Designing a nanobody against YybR

The target is the putative HTH-type transcriptional regulator YybR, from Pseudomonadota.

Target sequence: MARRDAAEKLIADWGRGNVLAAECPSRAVLGHLTSRWGTLVMVALATGPHRFAQLRRRIGGVSERMLSQVLKDLEADGFVLREARAVVPPHVDYSLTPLGEEAAVHVIALVGWIEENLPRIPHARADAAGTAV

Starting nanobody, numbered sequentially along the chain: QVQLVESGGGLVQAGGSLRLSCVVSGSPLFVYNTGWYRQAPGKQRELVAAITVTGKTNYVDSVKGRFTISKDNAKKTVYLQMNSLKPEDTADYFCNLTLPLFLGEEVWGQGTQVTVSS

Predicted structure:
Amino acid sequence: MARRDAAEKLIADWGRGNVLAAECPSRAVLGHLTSRWGTLVMVALATGPHRFAQLRRRIGGVSERMLSQVLKDLEADGFVLREARAVVPPHVDYSLTPLGEEAAVHVIALVGWIEENLPRIPHARADAAGTAV
Amino acid sequence: QVQLVESGGGLVQAGGSLRLSCVVSGSPLFVYNTGWYRQAPGKQRELVAAITVTGKTNYVDSVKGRFTISKDNAKKTVYLQMNSLKPEDTADYFCNLTLPLFLGEEVWGQGTQVTVSS
């Protein structure tokens, strides 16, 4: 009785996660989706499959090393599918999985909210006024 | 590759109504902010109505209360319902897609002509 209740509570707590706890497994996933490059990769792939070079060109400022790491993390999370295409010449396509498409809905909503509210975000307005961007 | 095809334009009497459609292919619609623009002969292209990825809408003052933008993500279609049409609404109407917060990622359709006779 007591051992089963403790196990059920642990499973429920672990399943819901506490993102504020340092050991919460959802924290790594959250970090991948909300990182500077992870967010942009999710946005780009939401529009359709891309080759690595296409992603690198489309996402300004990302290094080859950073893009490779982000794609590996998102693939390990189950959001990104890497496919070697059996064509001539062969190439690799990156795309969203069905789970990745579900996650992308939320990422796109966050990005859209930021865009709609840029005039209300003082730090973003200061950067736009003070830099070449 | 993303493509847009507008339809629903035509000739209509003043006070009439038209419904424009913009069908998106090659990408999901939900990822884009979308809008309708128009261009009358000799004039610059102007925004008419927009609907964002979060569903927020905006209209140019001259069409408020008369035009309604909407979208159906499942059908990948953006609509412009135009009521109480005036001769001043005569123009080519263009559908546009943009990614949120991303410059240079625009897609335009070929346009559909709306002509409102007095």
């Amino acid at each position: 009785m007591a051992r089963r209740d403790a196990a059920e509570k642990l499973i429920a707590d672990w399943g819901r996660g506490n993102v504020l706890a340092a050991e919460c497994p959802s924290r790594a996933v959250l970090g991948h989706l909300t990182s500077r490059w992870g967010t942009l990769v999710m946005v780009a792939l939401a529009t359709g499959p891309h080759r690595f070079a296409q992603l690198r060109r489309r996402i300004g400022g990302v290094s080859e090393r950073m893009l490779s790491q982000v794609l590996k993390d998102l693939e390990a999370d189950g959001f990104v599918l890497r496919e070697a295409r059996a064509v001539v010449p062969p190439h690799v396509d990156y795309s969203l999985t069905p789970l990745g498409e579900e996650a992308a809905v939320h990422v796109i909503a966050l990005v859209g909210w930021i865009e709609e509210n840029l005039p209300r975000i003082p730090h973003a307005r200061a950067d736009a006024a003070g830099t070449a961007v | 590759q993303v493509q847009l095809v507008e339809s629903g334009g035509g000739l209509v009497q003043a006070g009439g109504s038209l419904r424009l459609s913009c069908v998106v292919s090659g990408s999901p619609l939900f990822v884009y902010n979308t809008g309708w623009y128009r261009q009358a002969p000799g004039k610059q292209r102007e925004l008419v109505a927009a609907i964002t990825v979060t569903g927020k809408t905006n209209y140019v003052d001259s069409v408020k209360g008369r035009f309604t933008i909407s979208k159906d993500n499942a059908k990948k279609t953006v609509y412009l319902q135009m009521n109480s049409l005036k001769p001043e609404d005569t123009a080519d109407y263009f559908c546009n897609l943009t990614l949120p917060l991303f410059l240079g990622e625009e897609v335009w359709g070929q346009g559909t002509q709306v002509t409102v006779s007095s």

All structures and binding effects here come from predicted complexes and their scoring, and none is measured.

We begin with Leu101Gly, in the nanobody's CDR3. The leucine lies against the target's Val111, Ile114, Glu115 and Leu118, and its backbone makes a hydrogen bond to Glu115. The result is a predicted gain, so this design becomes the reference, our best so far. Glycine keeps only the backbone bond, and the binder's Asn33 loses its own bond to Glu115. But Phe102 now reaches target Ala44, and Thr54 reaches target Ala109 and Trp113. Removing the side chain probably lets the loops settle more comfortably.

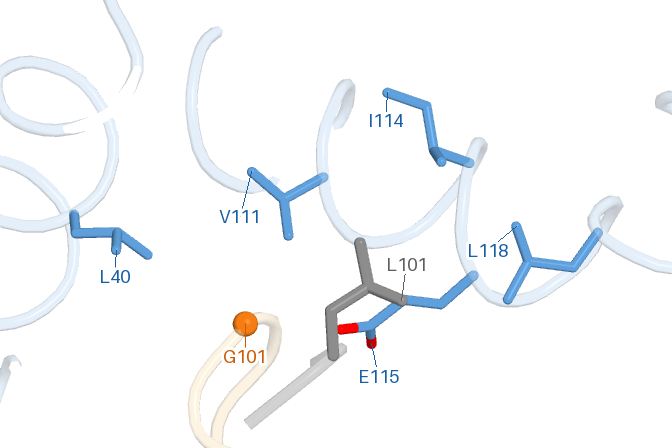
Leu101Gly, with the old side chain in gray, the new residue in orange, and target Leu40, Val111, Ile114, Glu115 and Leu118 in blue. Here and below, any dashes link polar atoms that lie close in one sampled model; the description keeps to bonds found in a majority of the models.

Next comes Ser27Asn/Gly101Thr. Ser27, in CDR1, hydrogen-bonds to the backbone of target Thr47, while Gly101 holds target Glu115. This is a large predicted loss, with no reliable binding pose. Asparagine may be too long for the serine's bond, or branched threonine may crowd CDR3; we cannot separate the two.

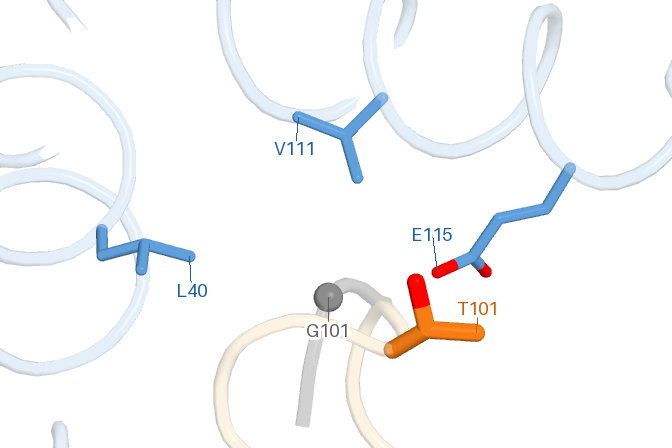
Gly101Thr overlaid on the reference pose, near target Leu40, Val111 and Glu115.

Now take Phe30Tyr/Asn58Lys. Phe30, in CDR1, rests on the target's helical Val105 and Ile108, and Asn58, in CDR2, has no lasting contact. The pair is superior by the score and is carried forward. Tyrosine keeps the same partners and lysine finds no stable one, so the contacts do not explain the gain or tell us which mutation supplies it.

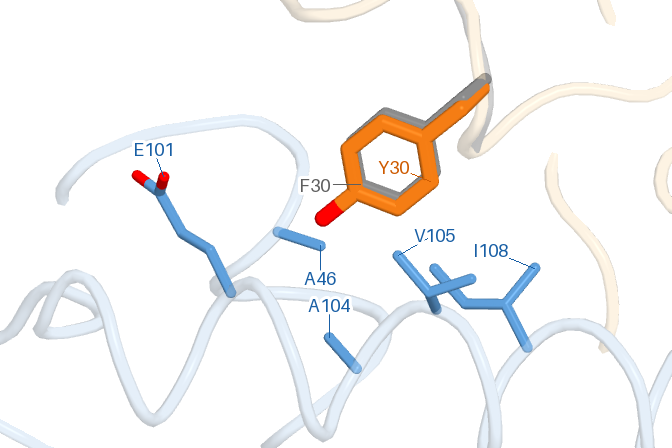
Phe30Tyr beside target Ala46, Glu101, Ala104, Val105 and Ile108.

One residue along, Val31Pro replaces a valine that touches target Ala46 and Ile108. We get a predicted gain and a new reference. Proline keeps both contacts and adds target Thr47. The binder's Tyr30 also picks up Ala46 and its Pro100 picks up Gly112, although Lys56 leaves target Glu116. Proline restricts the backbone, and may hold CDR1 in a shape that suits this surface.

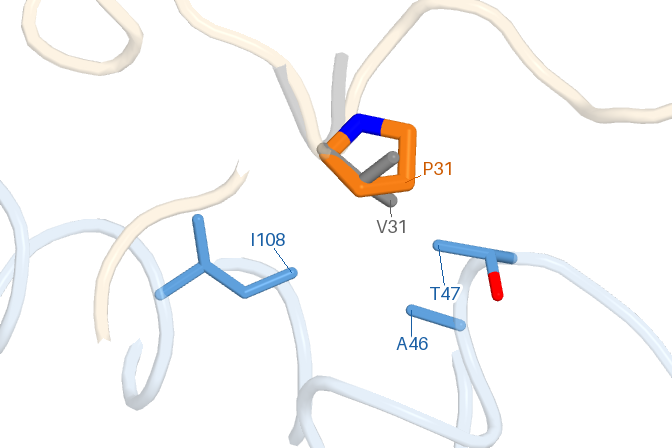
Val31Pro with target Ala46, Thr47 and Ile108.

Pro28Gly/Thr52Ser changes two loops. Pro28 in CDR1 sits on target Thr47, and Thr52 in CDR2 both touches target Glu116 and hydrogen-bonds to it. The design is inferior by the score. Serine retains the bond without the packing, and glycine has no regular partner. Lost surface contact or a looser CDR1 could account for this.

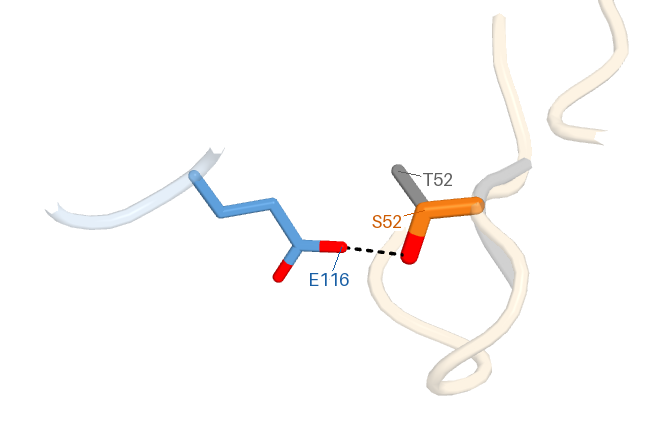
Thr52Ser next to target Glu116.

In Val53Ala/Gly101Pro, we change a CDR2 valine that leans on target Ile108, along with the glycine bonded to target Glu115. The predicted loss is large. Alanine only grazes Ile108. Proline touches target Leu40, Val43 and Val111 but, having no amide hydrogen, cannot donate the backbone bond. Neighboring Pro100 shifts from target Val111 and Gly112 to Glu115. Either mutation could be costly, and the new hydrophobic contacts do not compensate.

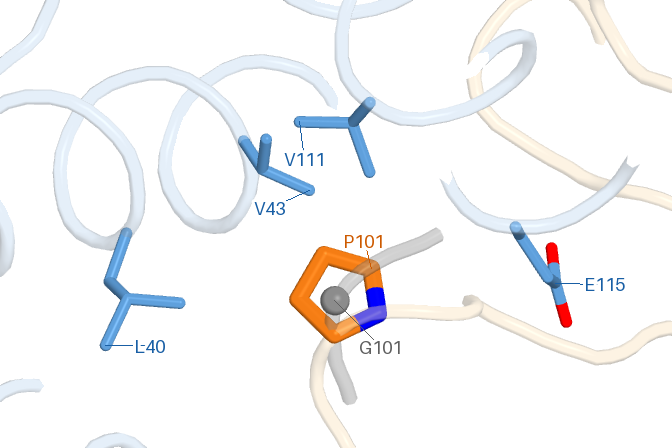
Gly101Pro among target Leu40, Val43, Val111 and Glu115.

Back in CDR1, consider Tyr30His/Tyr32Val. Tyr30 covers target Ala46, Val105 and Ile108, and Tyr32 meets target Thr47. This design is far inferior by the score, and the model cannot place it with confidence. Both replacements are smaller, and histidine is more polar, so together they may cover this largely nonpolar patch poorly.

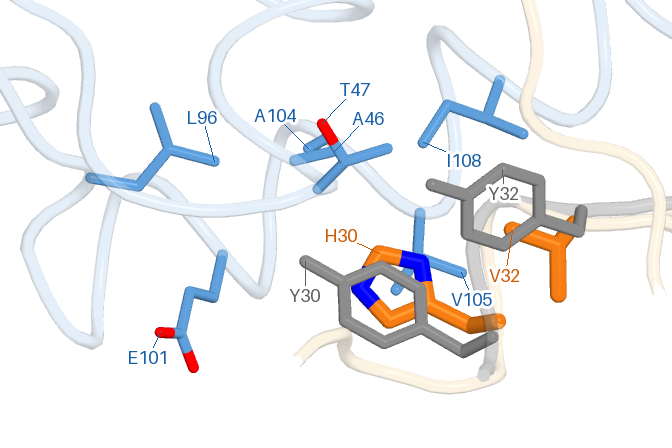
Tyr30His/Tyr32Val with target Ala46, Thr47, Val105, Ile108 and nearby residues.

Pro28Leu changes the proline on target Thr47 by itself, and gives a predicted loss. Leucine merely brushes target Ala46 and Thr47, while the binder's Pro100 loses target Gly112. The likely lesson is that proline's compact ring and constrained backbone matter more here than hydrophobic bulk.

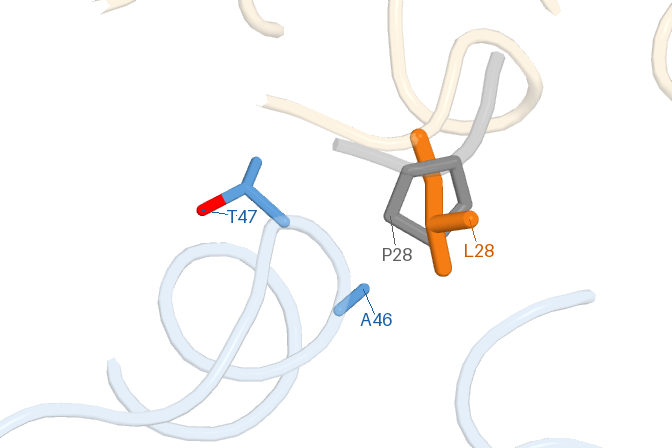
Pro28Leu beside target Ala46 and Thr47.

The same mutation appears in Pro28Leu/Tyr30Asp/Leu99Ile/Pro100Val. In the reference, Pro28 touches target Thr47, and Tyr30 touches Ala46, Val105 and Ile108. In CDR3, Leu99 meets target Val43 and Thr47, and Pro100 meets Val111 and Gly112. The outcome is a large predicted loss. Both CDR3 replacements keep their partners, and Leu28 even forms a backbone bond with target Ala46. However, Asp30 hardly reaches Val105 or Ile108, and the binder's Ser27 loses its hydrogen bond. A short, charged side chain facing a hydrophobic patch is a plausible culprit, though it is not tested alone.

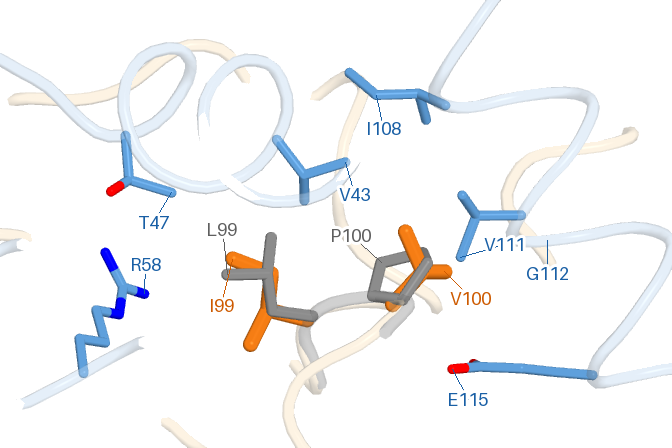
Leu99Ile and Pro100Val with target Val43, Thr47, Val111, Gly112 and nearby residues.

Pro31Val/Gly101Leu/Gly104Glu/Glu105Asp restores two starting residues and alters two more in CDR3. Pro31 touches target Ala46, Thr47 and Ile108, and Gly101 bonds to target Glu115. Gly104 has no regular contact, while the binder's Glu105 lies against target Arg58 in a salt bridge. By the score, the design is inferior. Val31 keeps only Ala46, and Leu101 keeps the backbone bond while touching target Leu40 and Val111. Glu104 finds no partner, and the shorter Asp105 keeps the bridge without the packing. Undoing two earlier gains may be explanation enough.

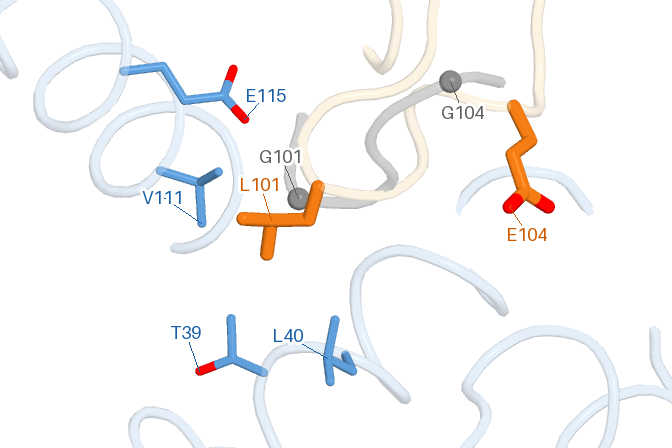
Gly101Leu and Gly104Glu near target Thr39, Leu40, Val111 and Glu115.

Glu106Gly replaces a CDR3 residue with no persistent target contact. The score is essentially unchanged, and the reference stays. Glycine makes no contact either, though the binder's Leu103 now touches target Glu115. This side chain seems to contribute little.

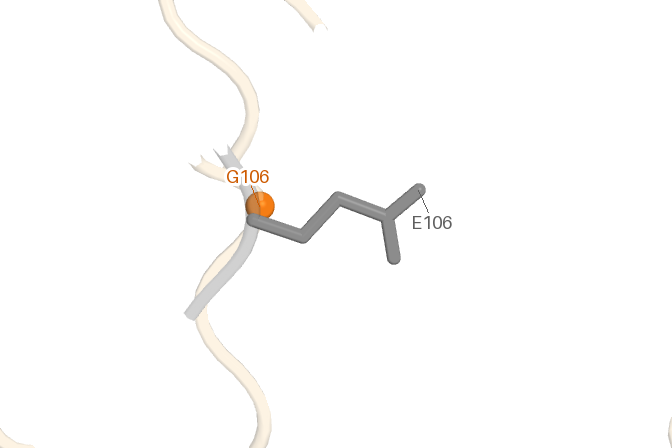
Glu106Gly, with no target residue close enough to draw.

With Val53Trp, we return to the valine on target Ile108. Here we see a large predicted loss. Tryptophan itself touches more of the target helix, spanning Val105, Ile108 and Ala109. But the binder's Tyr30 loses Val105 and Ile108, and its Thr52 loses the bond to Glu116. The big ring appears to take space its neighbors need, so more contact at one residue can mean a poorer interface overall.

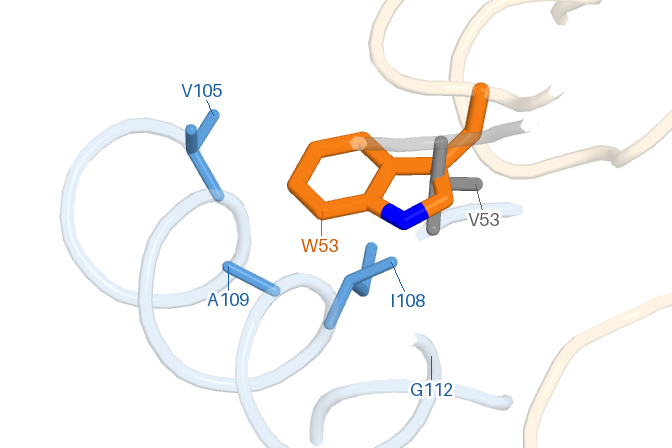
Val53Trp against target Val105, Ile108, Ala109 and Gly112.

Next is Ser27His/Tyr30Trp/Thr52Arg/Glu105Gln. Three of the old residues make polar links to the target: Ser27 to Thr47, Thr52 to Glu116, and Glu105 to Arg58. The fourth, Tyr30, covers target Ala46, Val105 and Ile108. The combination is far inferior by the score. Tryptophan extends to target Leu96, Glu101 and Ala104, and arginine forms a salt bridge with Glu116. Yet His27 and neutral Gln105 scarcely touch their partners, and the binder's Thr54 loses its bond to Glu116. The lost polar links may outweigh the additions.

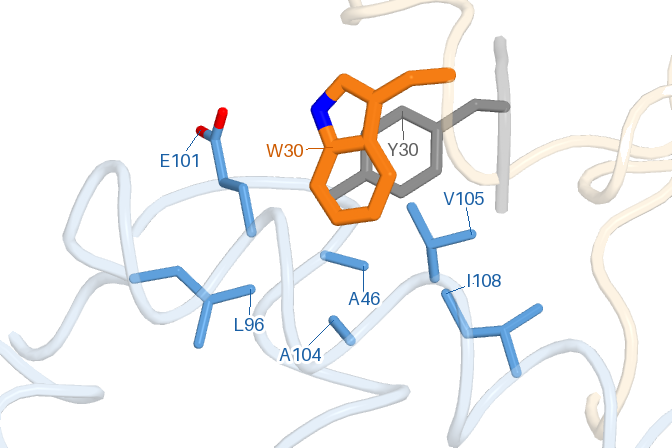
Tyr30Trp with target Ala46, Leu96, Glu101, Ala104, Val105 and Ile108.

Ser27Ile/Tyr32Lys changes two residues that meet target Thr47, the first by hydrogen bonding and the second by packing. It brings a large predicted loss, and no dependable pose emerges. Isoleucine has no hydroxyl for that bond, and lysine swaps a ring for a flexible, charged chain. Either might unsettle CDR1.

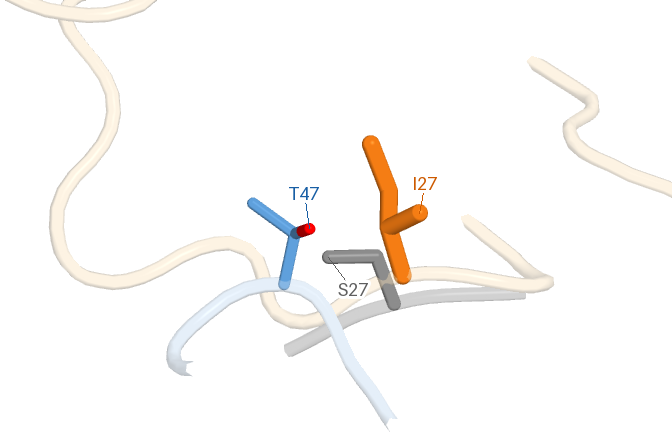
Ser27Ile overlaid on the reference pose, beside target Thr47.

Now consider Thr52Ser/Val53Asn/Thr54Asp/Leu99Gln. Both threonines hydrogen-bond to target Glu116, and Thr54 also touches Ala109 and Trp113. Val53 rests on target Ile108, and Leu99 on Val43 and Thr47. This design is far inferior by the score, with its placement uncertain. Two hydrophobic residues become polar and an acid is put near Glu116, any of which could contribute.

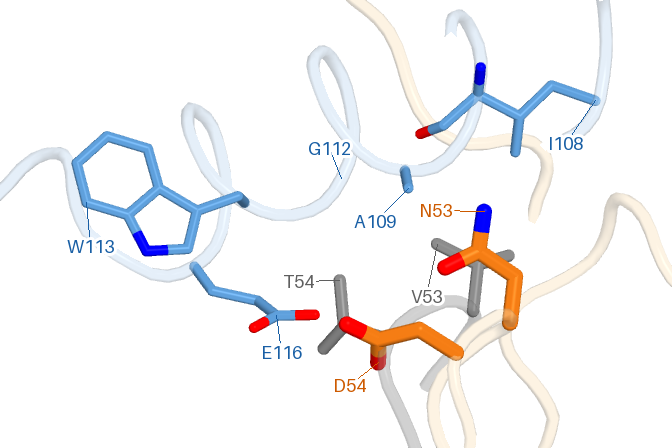
Val53Asn and Thr54Asp overlaid on the reference pose, near target Ile108, Ala109, Gly112, Trp113 and Glu116.

In Thr34Ile/Thr52Asp/Leu103Pro/Glu106Gly, only Thr52 starts with a regular target contact, at Glu116. Thr34 in CDR1 and the two CDR3 residues have none. The result is a predicted gain, and all four mutations enter the reference. None of the new residues holds a target contact, but their neighbors shift. Val53 adds target Val105 and Ala109, Tyr30 trades target Ile108 for Glu101, and Thr54 leaves Ala109 and Trp113. In this design the binder's Lys58 also forms a salt bridge with Glu116. The benefit is probably indirect, through loop shape, and no single mutation can claim it.

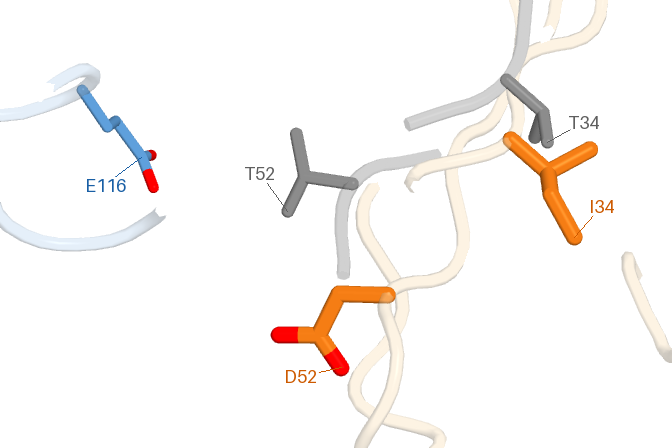
Thr52Asp and Thr34Ile, shown with target Glu116.

Lys58Gly changes only that CDR2 lysine, paired with target Glu116. The predicted loss is large, and the model offers no trustworthy pose. This suggests that the salt bridge matters now that position 52 no longer bonds to Glu116, although glycine could also loosen the binder's backbone.

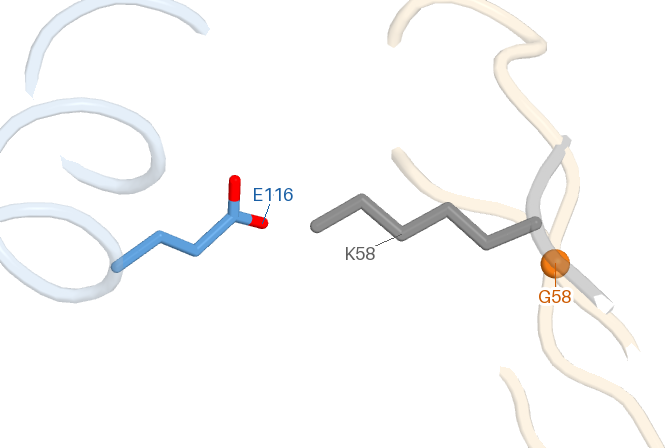
Lys58Gly with target Glu116.

Then we have Tyr30Val/Pro100Tyr/Phe102Met/Val107Leu. Tyr30 touches target Ala46, Glu101 and Val105, and Pro100 touches Ile108, Val111 and Gly112. Phe102 lies among target Leu40, Val43, Ala44, Arg58 and Ile59, while the binder's Val107 has no regular partner. The design is far inferior by the score and lacks a credible pose. It removes two well-placed aromatic rings and puts a bulky one where proline lay close to a helix, so several causes are possible.

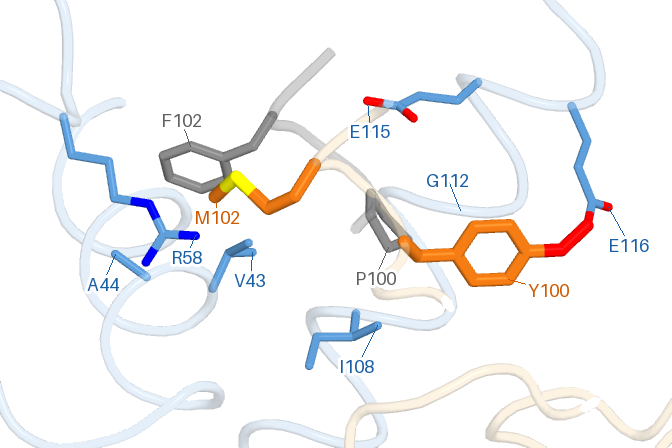
Pro100Tyr and Phe102Met with target Val43, Ala44, Arg58, Ile108, Gly112, Glu115 and Glu116.

The best design overall is therefore the reference, which carries Phe30Tyr/Val31Pro/Thr34Ile/Thr52Asp/Asn58Lys/Leu101Gly/Leu103Pro/Glu106Gly. It is far superior to the starting nanobody by the score, and its interface is predicted with confidence.

Final sequence: QVQLVESGGGLVQAGGSLRLSCVVSGSPLYPYNIGWYRQAPGKQRELVAAIDVTGKTKYVDSVKGRFTISKDNAKKTVYLQMNSLKPEDTADYFCNLTLPGFPGEGVWGQGTQVTVSS

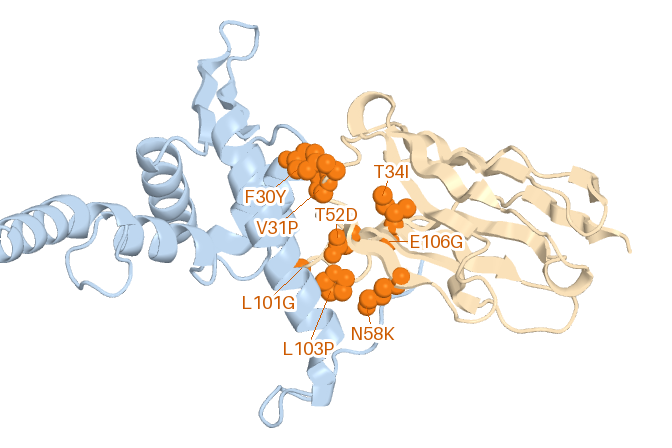
The final complex, with the target in pale blue, the binder in pale orange, and side chains that differ from the start as orange spheres.

So what does YybR want from a binder? The predictions favor close, mostly hydrophobic coverage of its helices. In CDR1, that means prolines at 28 and 31 and aromatic rings at 30 and 32, covering target Ala46, Thr47, Glu101 and Val105. In CDR2, it means a modest hydrophobic side chain, Val53, against target Val105, Ile108 and Ala109. In CDR3, Leu99 and Phe102 cover the region around target Val43, compact Pro100 lies by Val111 and Gly112, and Gly101 offers a backbone bond to Glu115. Two complementary charges complete the site: binder Lys58 with target Glu116, and binder Glu105 with target Arg58.

The clearest things to avoid, from single mutations, are great bulk at binder position 53, leucine at 28 or 101, and glycine in place of Lys58. Combined mutations also argue, less firmly, against replacing Ser27, shrinking the aromatic residues or making the hydrophobic contacts polar. Above all, the predictions favor residues that let their neighbors fit, even when they touch less of the target themselves.